# Designing a minibinder against a DUF1902 protein

The target is a DUF1902 domain-containing protein from Puia. Its binding site combines strands, including one near the N-terminus, with neighboring helices and loops. A 94-residue minibinder meets this surface mainly through its second and third helices.

Target sequence: MKAHVNRQFIREIEKAFSTIYPYLRIEFPKDGIRWMTVEEEGIDSERWLRQAQDLLKSEVHLSDDMTVGELEARLQELLAVPVAIFRRSGKSWLETKMTRDWTLKQQNDHGRELANGIK

Starting binder: MREVIEELDRRIERLIEEHRRNPELRSGFRFYRLQRRLARRNGDLDAEFFDDLLTYLIGVVREELEEAGGRDEELREALEEVERIREELRRAAA

Backbone model:
């Protein structure tokens, strides 16, 4: 698969998402993807951050009621890159492949419970 | 400068439409359009950012041309046009 995306922009998406859902993580597979490494001089990290935040808000329409499957599909449509959503499970991260019909809130709450104990 | 960016952006859109059937350019064009849309919504599409987007697009087309061994006339024409557009932007911004 060939992907023509800016690596720094992708990193800002990952960070912005995990700030909103601390027990979830977006990961873009490393294998079989060719990343464009464009010189990023001239574009500062604040601009990429704003673009990543706007993507999540205005293009993805990120919300608690959105399912993992819907998030994956929308990101793949926008970026043309396969994406996987991981949930924290104790000290590790597990792919949510079998629970893609769970909402982001359900997944994040479950990850919080597994990391911090039941509440 | 806004008028210059708008005119050059129209030329990029014509270029994208002319090459819409080229699968090697599809993801790069999608990323370019996405970033431009986000930048416009945020009020961030200035000459500096537009130059960076054009530089990105040049990188995409150049990489695809290299993979074709430099022998794809469609890719060469696309590369030349994006490079020309960026040069025009840089002259206007100087």
């Amino acid at each position: 698969m060939k992907a023509h995306v800016n690596r720094q922009f992708i990193r800002e998406i990952e960070k912005a998402f995990s700030t909103i859902y601390p027990y979830l993580r977006i990961e873009f597979p490393k294998d079989g993807i060719r990343w464009m490494t464009v010189e990023e001089e001239g574009i500062d990290s604040e601009r990429w951050l704003r673009q990543a935040q706007d993507l999540l808000k205005s293009e993805v329409h990120l919300s608690d009621d959105m399912t993992v499957g819907e998030l994956e599909a929308r990101l793949q449509e926008l970026l043309a890159v396969p994406v996987a959503i991981f949930r924290r499970s104790g000290k590790s991260w597990l792919e949510t492949k079998m629970t893609r019909d769970w909402t982001l809130k359900q997944q994040n709450d479950h990850g919080r419970e597994l990391a911090n104990g039941i509440k | 400068m806004r008028e210059v960016i708008e005119e050059l952006d129209r030329r990029i859109e014509r270029l994208i439409e002319e090459h819409r059937r080229n699968p090697e350019l599809r993801s790069g064009f999608r990323f370019y359009r996405l970033q431009r849309r986000l930048a416009r919504r945020n009020g961030d599409l200035d000459a500096e950012f537009f130059d960076d987007l054009l530089t990105y697009l040049i990188g995409v087309v150049r990489e695809e041309l290299e993979e074709a061994g430099g022998r794809d006339e469609e890719l060469r024409e696309a590369l030349e046009e994006v490079e020309r557009i960026r040069e025009e932007l840089r002259r206007a911004a100087a």

All structures and outcomes here are a model's predictions, plausible but untested by experiment. Each round mutates the running best, which is initially the starting binder.

## Round 1: F31W

Binder F31, in helix 2, rests against target V5, N6 and F9. How would binding shift with tryptophan here?

Result: It would probably not shift much, so F31 stays. The larger ring keeps target N6 and reaches W48 but leaves V5 and F9, an apparently even trade.

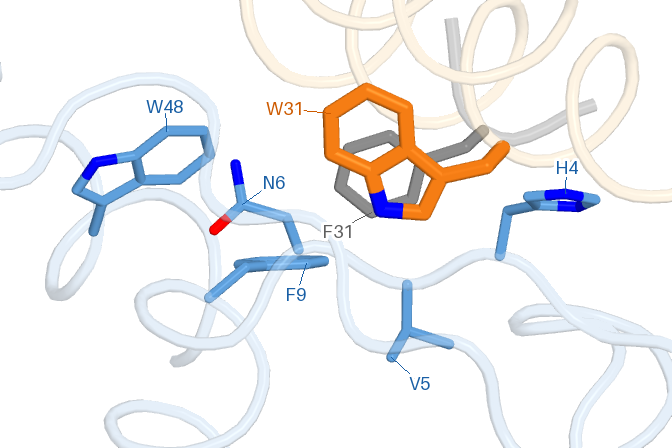
F31W near target V5, N6, F9 and W48, with the old side chain gray, the new one orange and target residues blue. Each close-up shows one of several predicted models, with close polar atoms joined by dashes; the description keeps to bonds found in a majority of the models.

## Round 2: R37P + F49E

Binder R37 forms a salt bridge with target E59, while binder F49 lies against target I43, R47 and Q51. True or false: with R37P + F49E, predicted binding falls below the running best.

Result: True, far below, and both are discarded. The model cannot place this variant reliably. Proline may disrupt helix 2, and glutamate removes an aromatic surface, so either could be responsible.

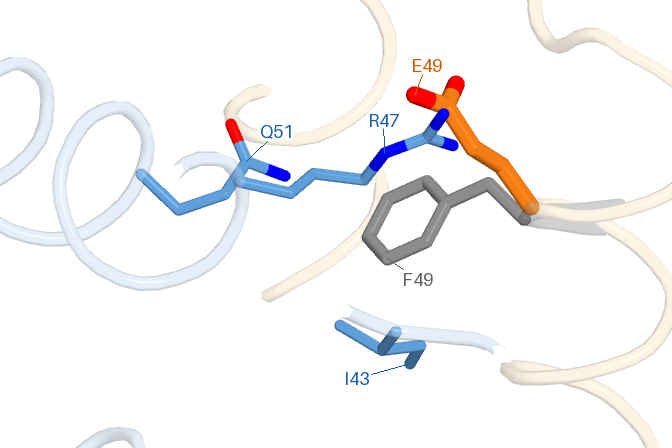
F49E overlaid on the earlier design's pose, with target I43, R47 and Q51.

## Round 3: F49Y

Tyrosine adds a hydroxyl to the binder ring that touches target I43, R47 and Q51. Does F49Y weaken binding?

Result: No, predicted binding looks about the same, and F49 stays. Tyrosine still meets target R47 and Q51 and hydrogen-bonds to Q51, which may offset losing I43.

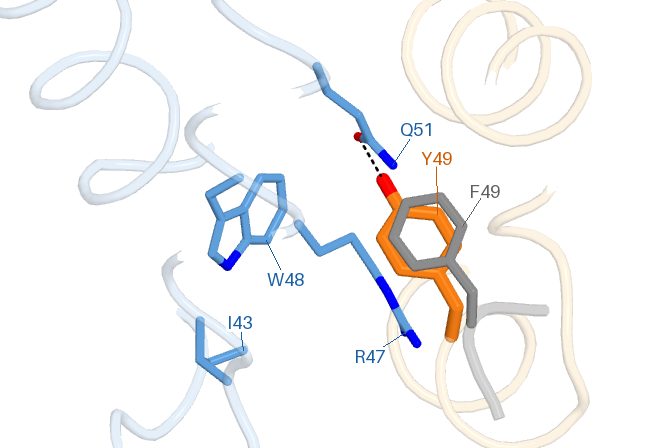
F49Y with target I43, R47, W48 and Q51.

## Round 4: L34T

Binder L34, in helix 2, touches target L55. Is the L34T variant better, worse or the same as the running best?

Result: Worse in the prediction, so L34 stays. No dependable pose emerges. Threonine's hydroxyl is probably a poor match for this hydrophobic patch.

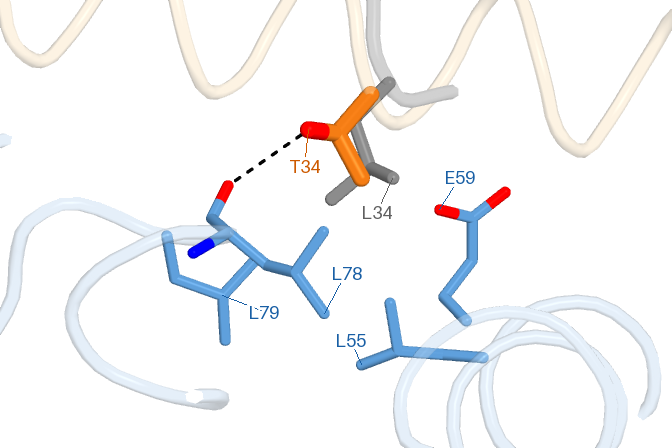
L34T with target L55, E59, L78 and L79.

## Round 5: S27P + R41E + Y56N

Binder S27 hydrogen-bonds to target H4, and binder R41 pairs with target D54 and E59. Binder Y56 bonds to the target's H4 backbone and covers H4, M36 and V38. Should the triple mutant bind worse than the running best?

Result: Yes, it is expected to bind far worse and is dropped. Its placement is uncertain. A proline in a helix, an acid facing acids and a lost ring are all plausible causes that this round cannot separate.

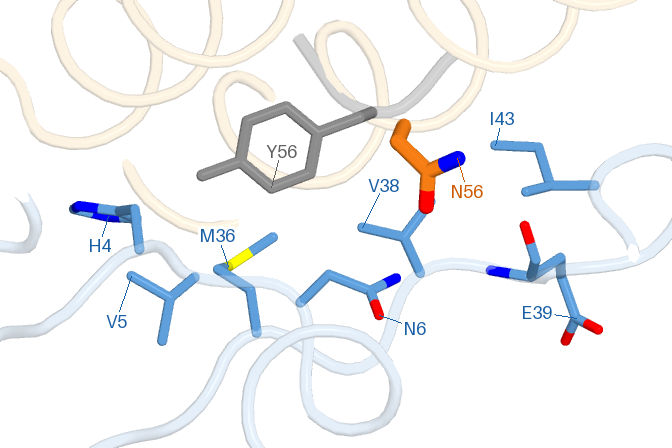
Y56N overlaid on the earlier design's pose, with target H4, V5, N6, M36 and V38.

## Round 6: L38S

Binder L38 sits among target F9, Q51, D54 and L55. How would binding shift with a small, polar serine?

Result: It would probably stay about level, so L38 remains. Serine hydrogen-bonds to target Q51 and D54, while binder F31 gains contact with target W48. These gains may compensate for the leucine's packing.

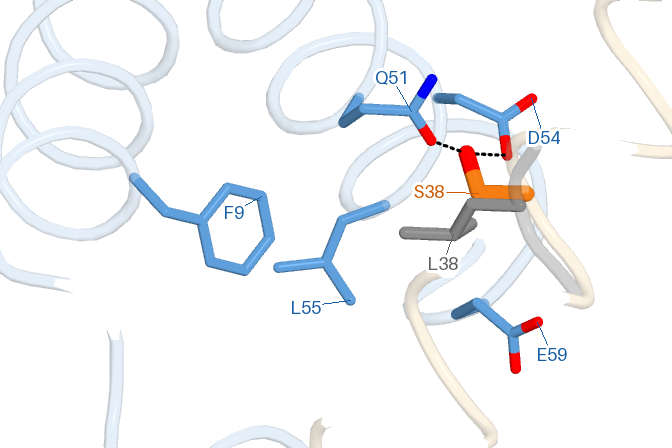
L38S with target F9, Q51, D54 and L55.

## Round 7: F31Q

Glutamine puts a flexible amide where the binder's ring touches target V5, N6 and F9. True or false: with F31Q, the binder no longer binds as well as the running best.

Result: False; it is predicted to bind better, and F31Q joins the running best. Q31 hydrogen-bonds to the backbone of target H4, N6 and L79, which likely explains the gain, since phenylalanine's ring cannot satisfy those polar groups. Binder L34 also picks up target F9, although binder S27 loses its bond to the H4 side chain.

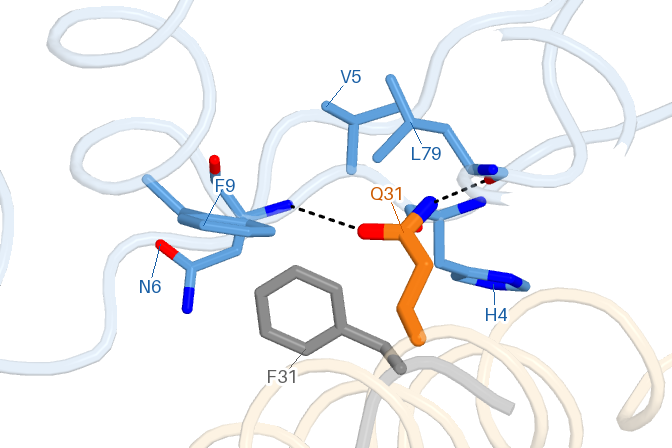
F31Q with target H4, V5, N6, F9 and L79.

## Round 8: L34V + N42R + E63D

Binder L34 now touches target F9, L55, E59 and L78. Binder N42 lies against target R50 and bonds to Q51 and D54, while binder E63 pairs with target R34. Does this combination weaken binding?

Result: No, the model has it strengthening binding, and all three carry forward. Binder V34 retains target F9. Binder R42 lies against target R50 despite their like charges. The shorter binder D63 keeps its salt bridge, hydrogen-bonds to target H4 and touches M36. That extra bond may help, but no mutation is isolated. Valine resembles threonine in shape, which hints that polarity was the trouble in round 4.

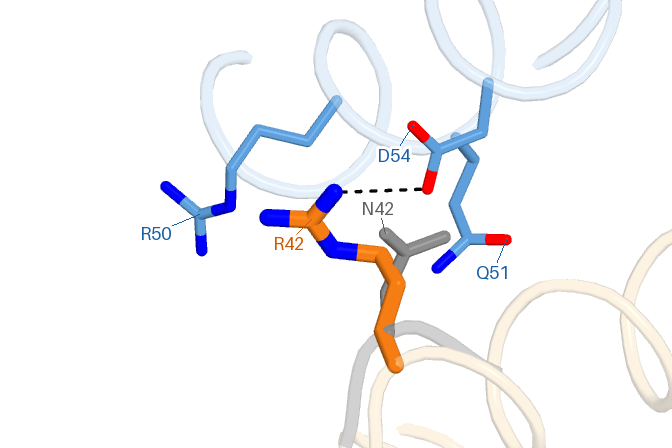
N42R with target R50, Q51 and D54.

## Round 9: Q35L + Y56F

Binder Q35 bonds to target N6 and touches F9 and W48. Binder Y56 now rests on target V5, N6 and M36. Is Q35L + Y56F better, worse or the same for binding?

Result: Far better by prediction, and both enter the running best. Binder L35 nestles against target F9, W48 and Q51, while binder F56 keeps the tyrosine's partners. Leucine plausibly suits the aromatic patch, and the tyrosine had already lost its backbone bond, so its hydroxyl may have been dispensable. Binder R41 also gains a bond to target S58, and binder D44 regains a salt bridge with target R50. The two mutations share the credit.

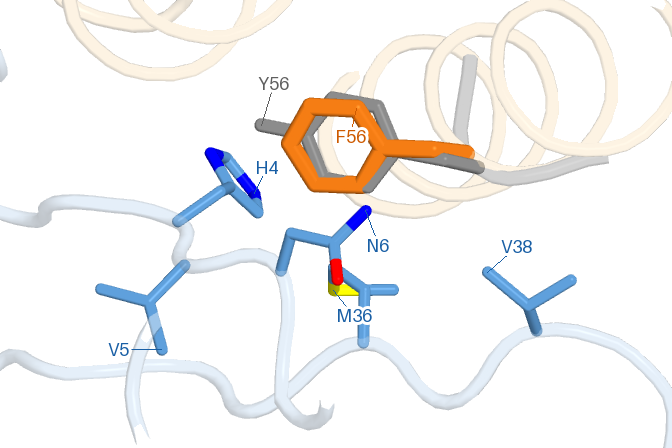
Y56F with target H4, V5, N6, M36 and V38.

## Round 10: D44Y + F49N

Binder D44, in the loop between helices 2 and 3, pairs with target R47 and R50. Binder F49 covers target I43, R47, W48 and Q51. Should this variant bind worse than the running best?

Result: Yes, far worse in the model, and neither is kept. Y44 finds no lasting partner, N49 touches only target R47, and binder D46 loses its salt bridge to that arginine. Lost charge pairing and lost packing may both contribute.

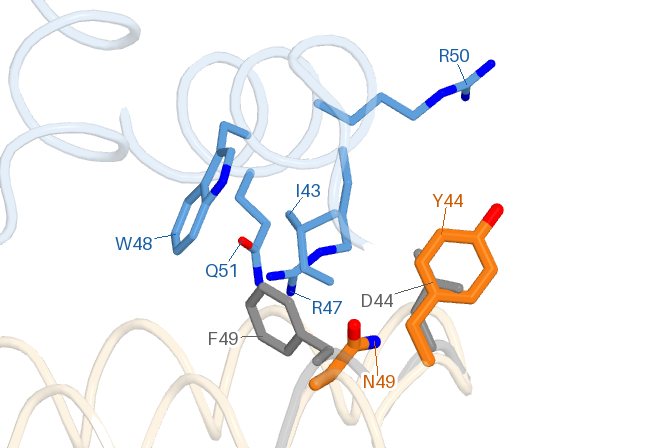
F49N and D44Y with target I43, R47, W48, R50 and Q51.

## Round 11: R86E

Binder R86, in helix 4, has no persistent contact with the target. How would binding shift if its charge were reversed?

Result: It would probably not shift, and R86 stays. Glutamate makes no lasting contact either, so this charge seems to matter little.

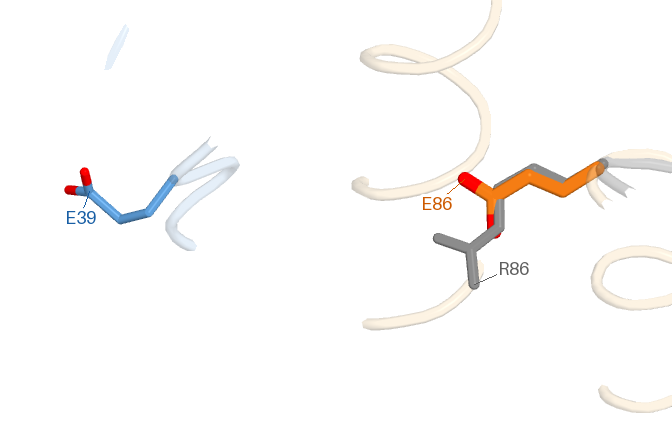
R86E with target E39.

## Round 12: S27Y

Binder S27 sits against target A3 and A80 and bonds to the H4 backbone. True or false: with S27Y, binding falls short of the running best.

Result: True, it is predicted to be far weaker, so S27 stays. Tyrosine still touches both alanines but loses the hydrogen bond, and binder E24 loses its backbone bond to target H4 too. The bulky ring probably prevents a close approach to the strand.

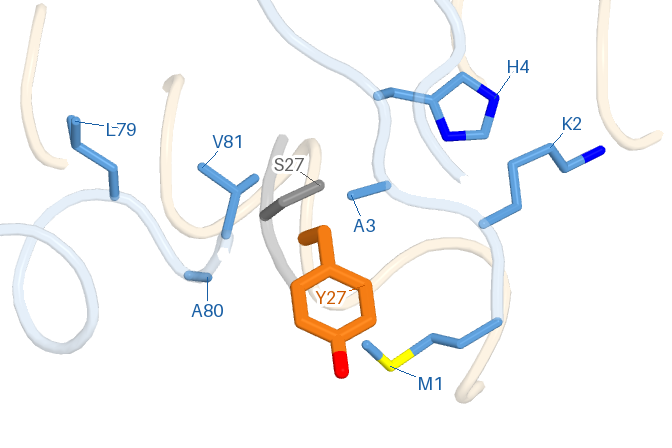
S27Y with target A3, H4, L79 and A80.

## Round 13: R42K

Binder R42 lies beside the like-charged target R50 and now also pairs with D54. Does R42K weaken binding?

Result: No, computed binding looks essentially unaffected, and R42 stays. Lysine leaves target R50 and touches D54 without a salt bridge. Losing both a repulsion and an attraction may roughly cancel out.

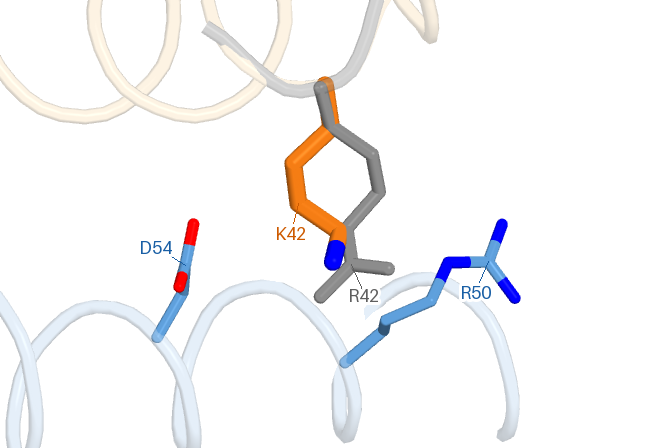
R42K with target R50 and D54.

## Round 14: T55N + D63E

Binder T55 touches target V38, and binder D63 bonds to target H4 and pairs with R34. Is T55N + D63E better, worse or the same as the running best?

Result: Far worse in the prediction, so both are dropped. N55 leaves target V38 and only grazes E40. E63 keeps the salt bridge but loses the H4 hydrogen bond, and binder E24 also loses its bond to H4. This fits a preference for the shorter acid, though T55N could equally be responsible.

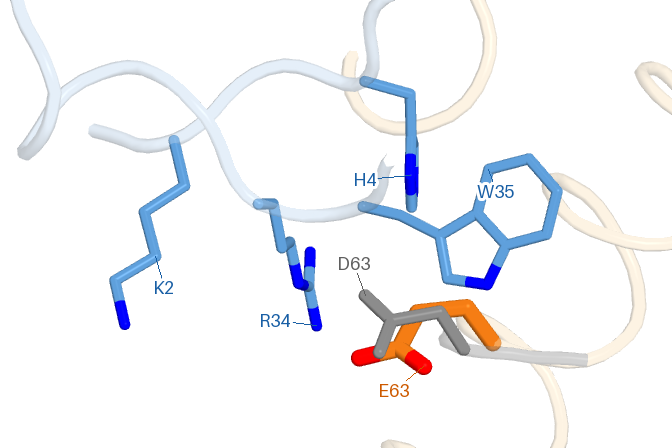
D63E with target K2, H4 and R34.

## Round 15: G28Q + L38R

Binder G28 just brushes target H4, while binder L38 contacts target Q51, D54 and L55. Should G28Q + L38R bind worse than the running best?

Result: Yes, it is expected to bind far worse, and neither carries forward. The model settles on no reliable arrangement. Since serine was tolerated at binder position 38, losing leucine seems an insufficient explanation. Added bulk at either position, or the new charge, may interfere.

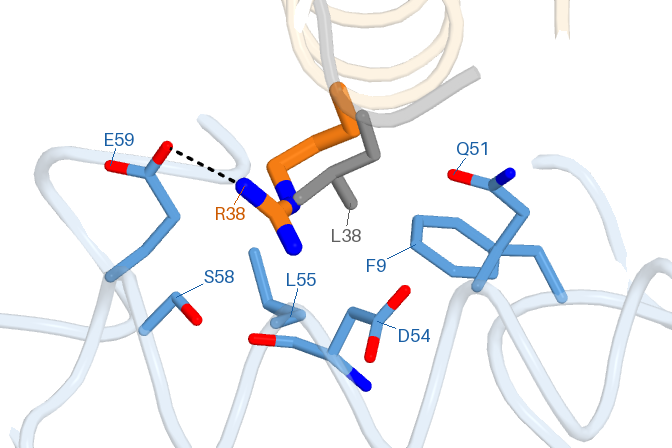
L38R with target F9, Q51, D54, L55 and E59.

## Round 16: Q31N + R37E

Binder Q31 bonds to the backbone of target H4 and N6 and touches L79. Binder R37 pairs with target E59. How would binding shift with Q31N + R37E?

Result: It would likely weaken greatly, so the running best stands. The shorter N31 bonds to the backbone of target N6 and L79 but misses H4. E37 loses the salt bridge and may be repelled by target E59. Their separate costs are unknown.

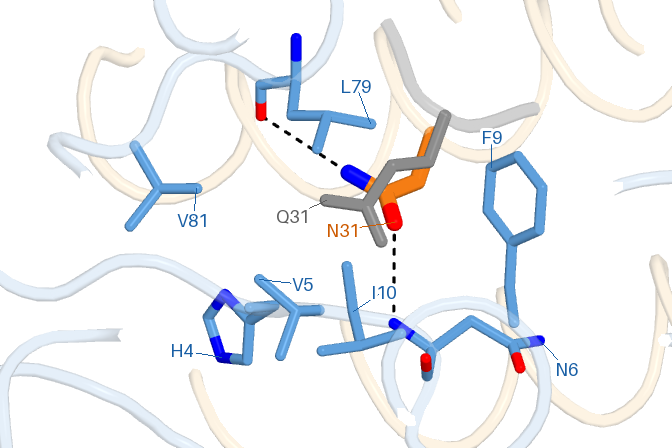
Q31N with target H4, V5, N6 and L79.

## The final design

The best design comes from round 9 and carries F31Q + L34V + Q35L + N42R + Y56F + E63D. It is predicted to bind far better than the starting binder, with a confidently modelled interface.

Final binder: MREVIEELDRRIERLIEEHRRNPELRSGFRQYRVLRRLARRRGDLDAEFFDDLLTFLIGVVRDELEEAGGRDEELREALEEVERIREELRRAAA

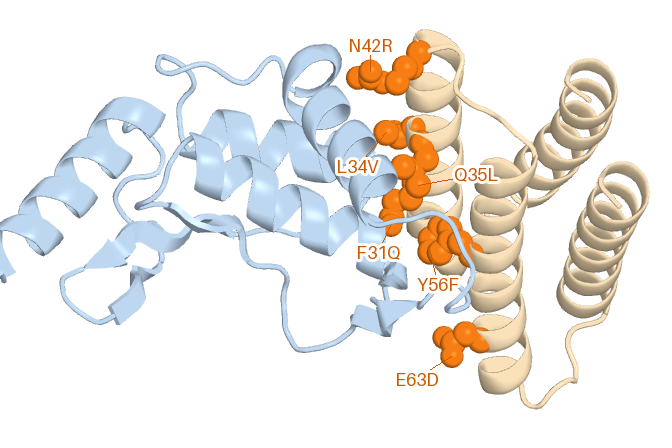
The final complex, with the target pale blue, the binder pale orange and side chains that differ from the start as orange spheres.

## What this target wants from a binder

The predictions favor polar groups that reach the target's N-terminal strand. The clearest evidence is at binder position 31, where glutamine bonds to the H4 and N6 backbone and outperforms an aromatic ring, and at 27, where a small serine fits much better than tyrosine. Aspartate at 63, linking target H4 and R34, is favored only as part of a combination.

Next to these bonds, the predictions favor nonpolar packing: binder V34 and L35 against the target's F9 patch, F56 over target V5 and M36, and an aromatic at binder position 49 against target R47 and Q51. Around the edge, the best design pairs binder R37 and R41 with target E59, and binder D44 and D46 with target R47, though none of these was tested alone. Binder positions 38, 42 and 86 tolerate serine, lysine and glutamate, respectively.

The predictions argue against a bulky ring at binder position 27 and threonine at 34. Less directly, since these came in combinations, they discourage prolines in helix 2, acids facing target D54 and E59, added bulk at binder positions 28 and 38, and replacing the rings at 49 and 56 with polar side chains.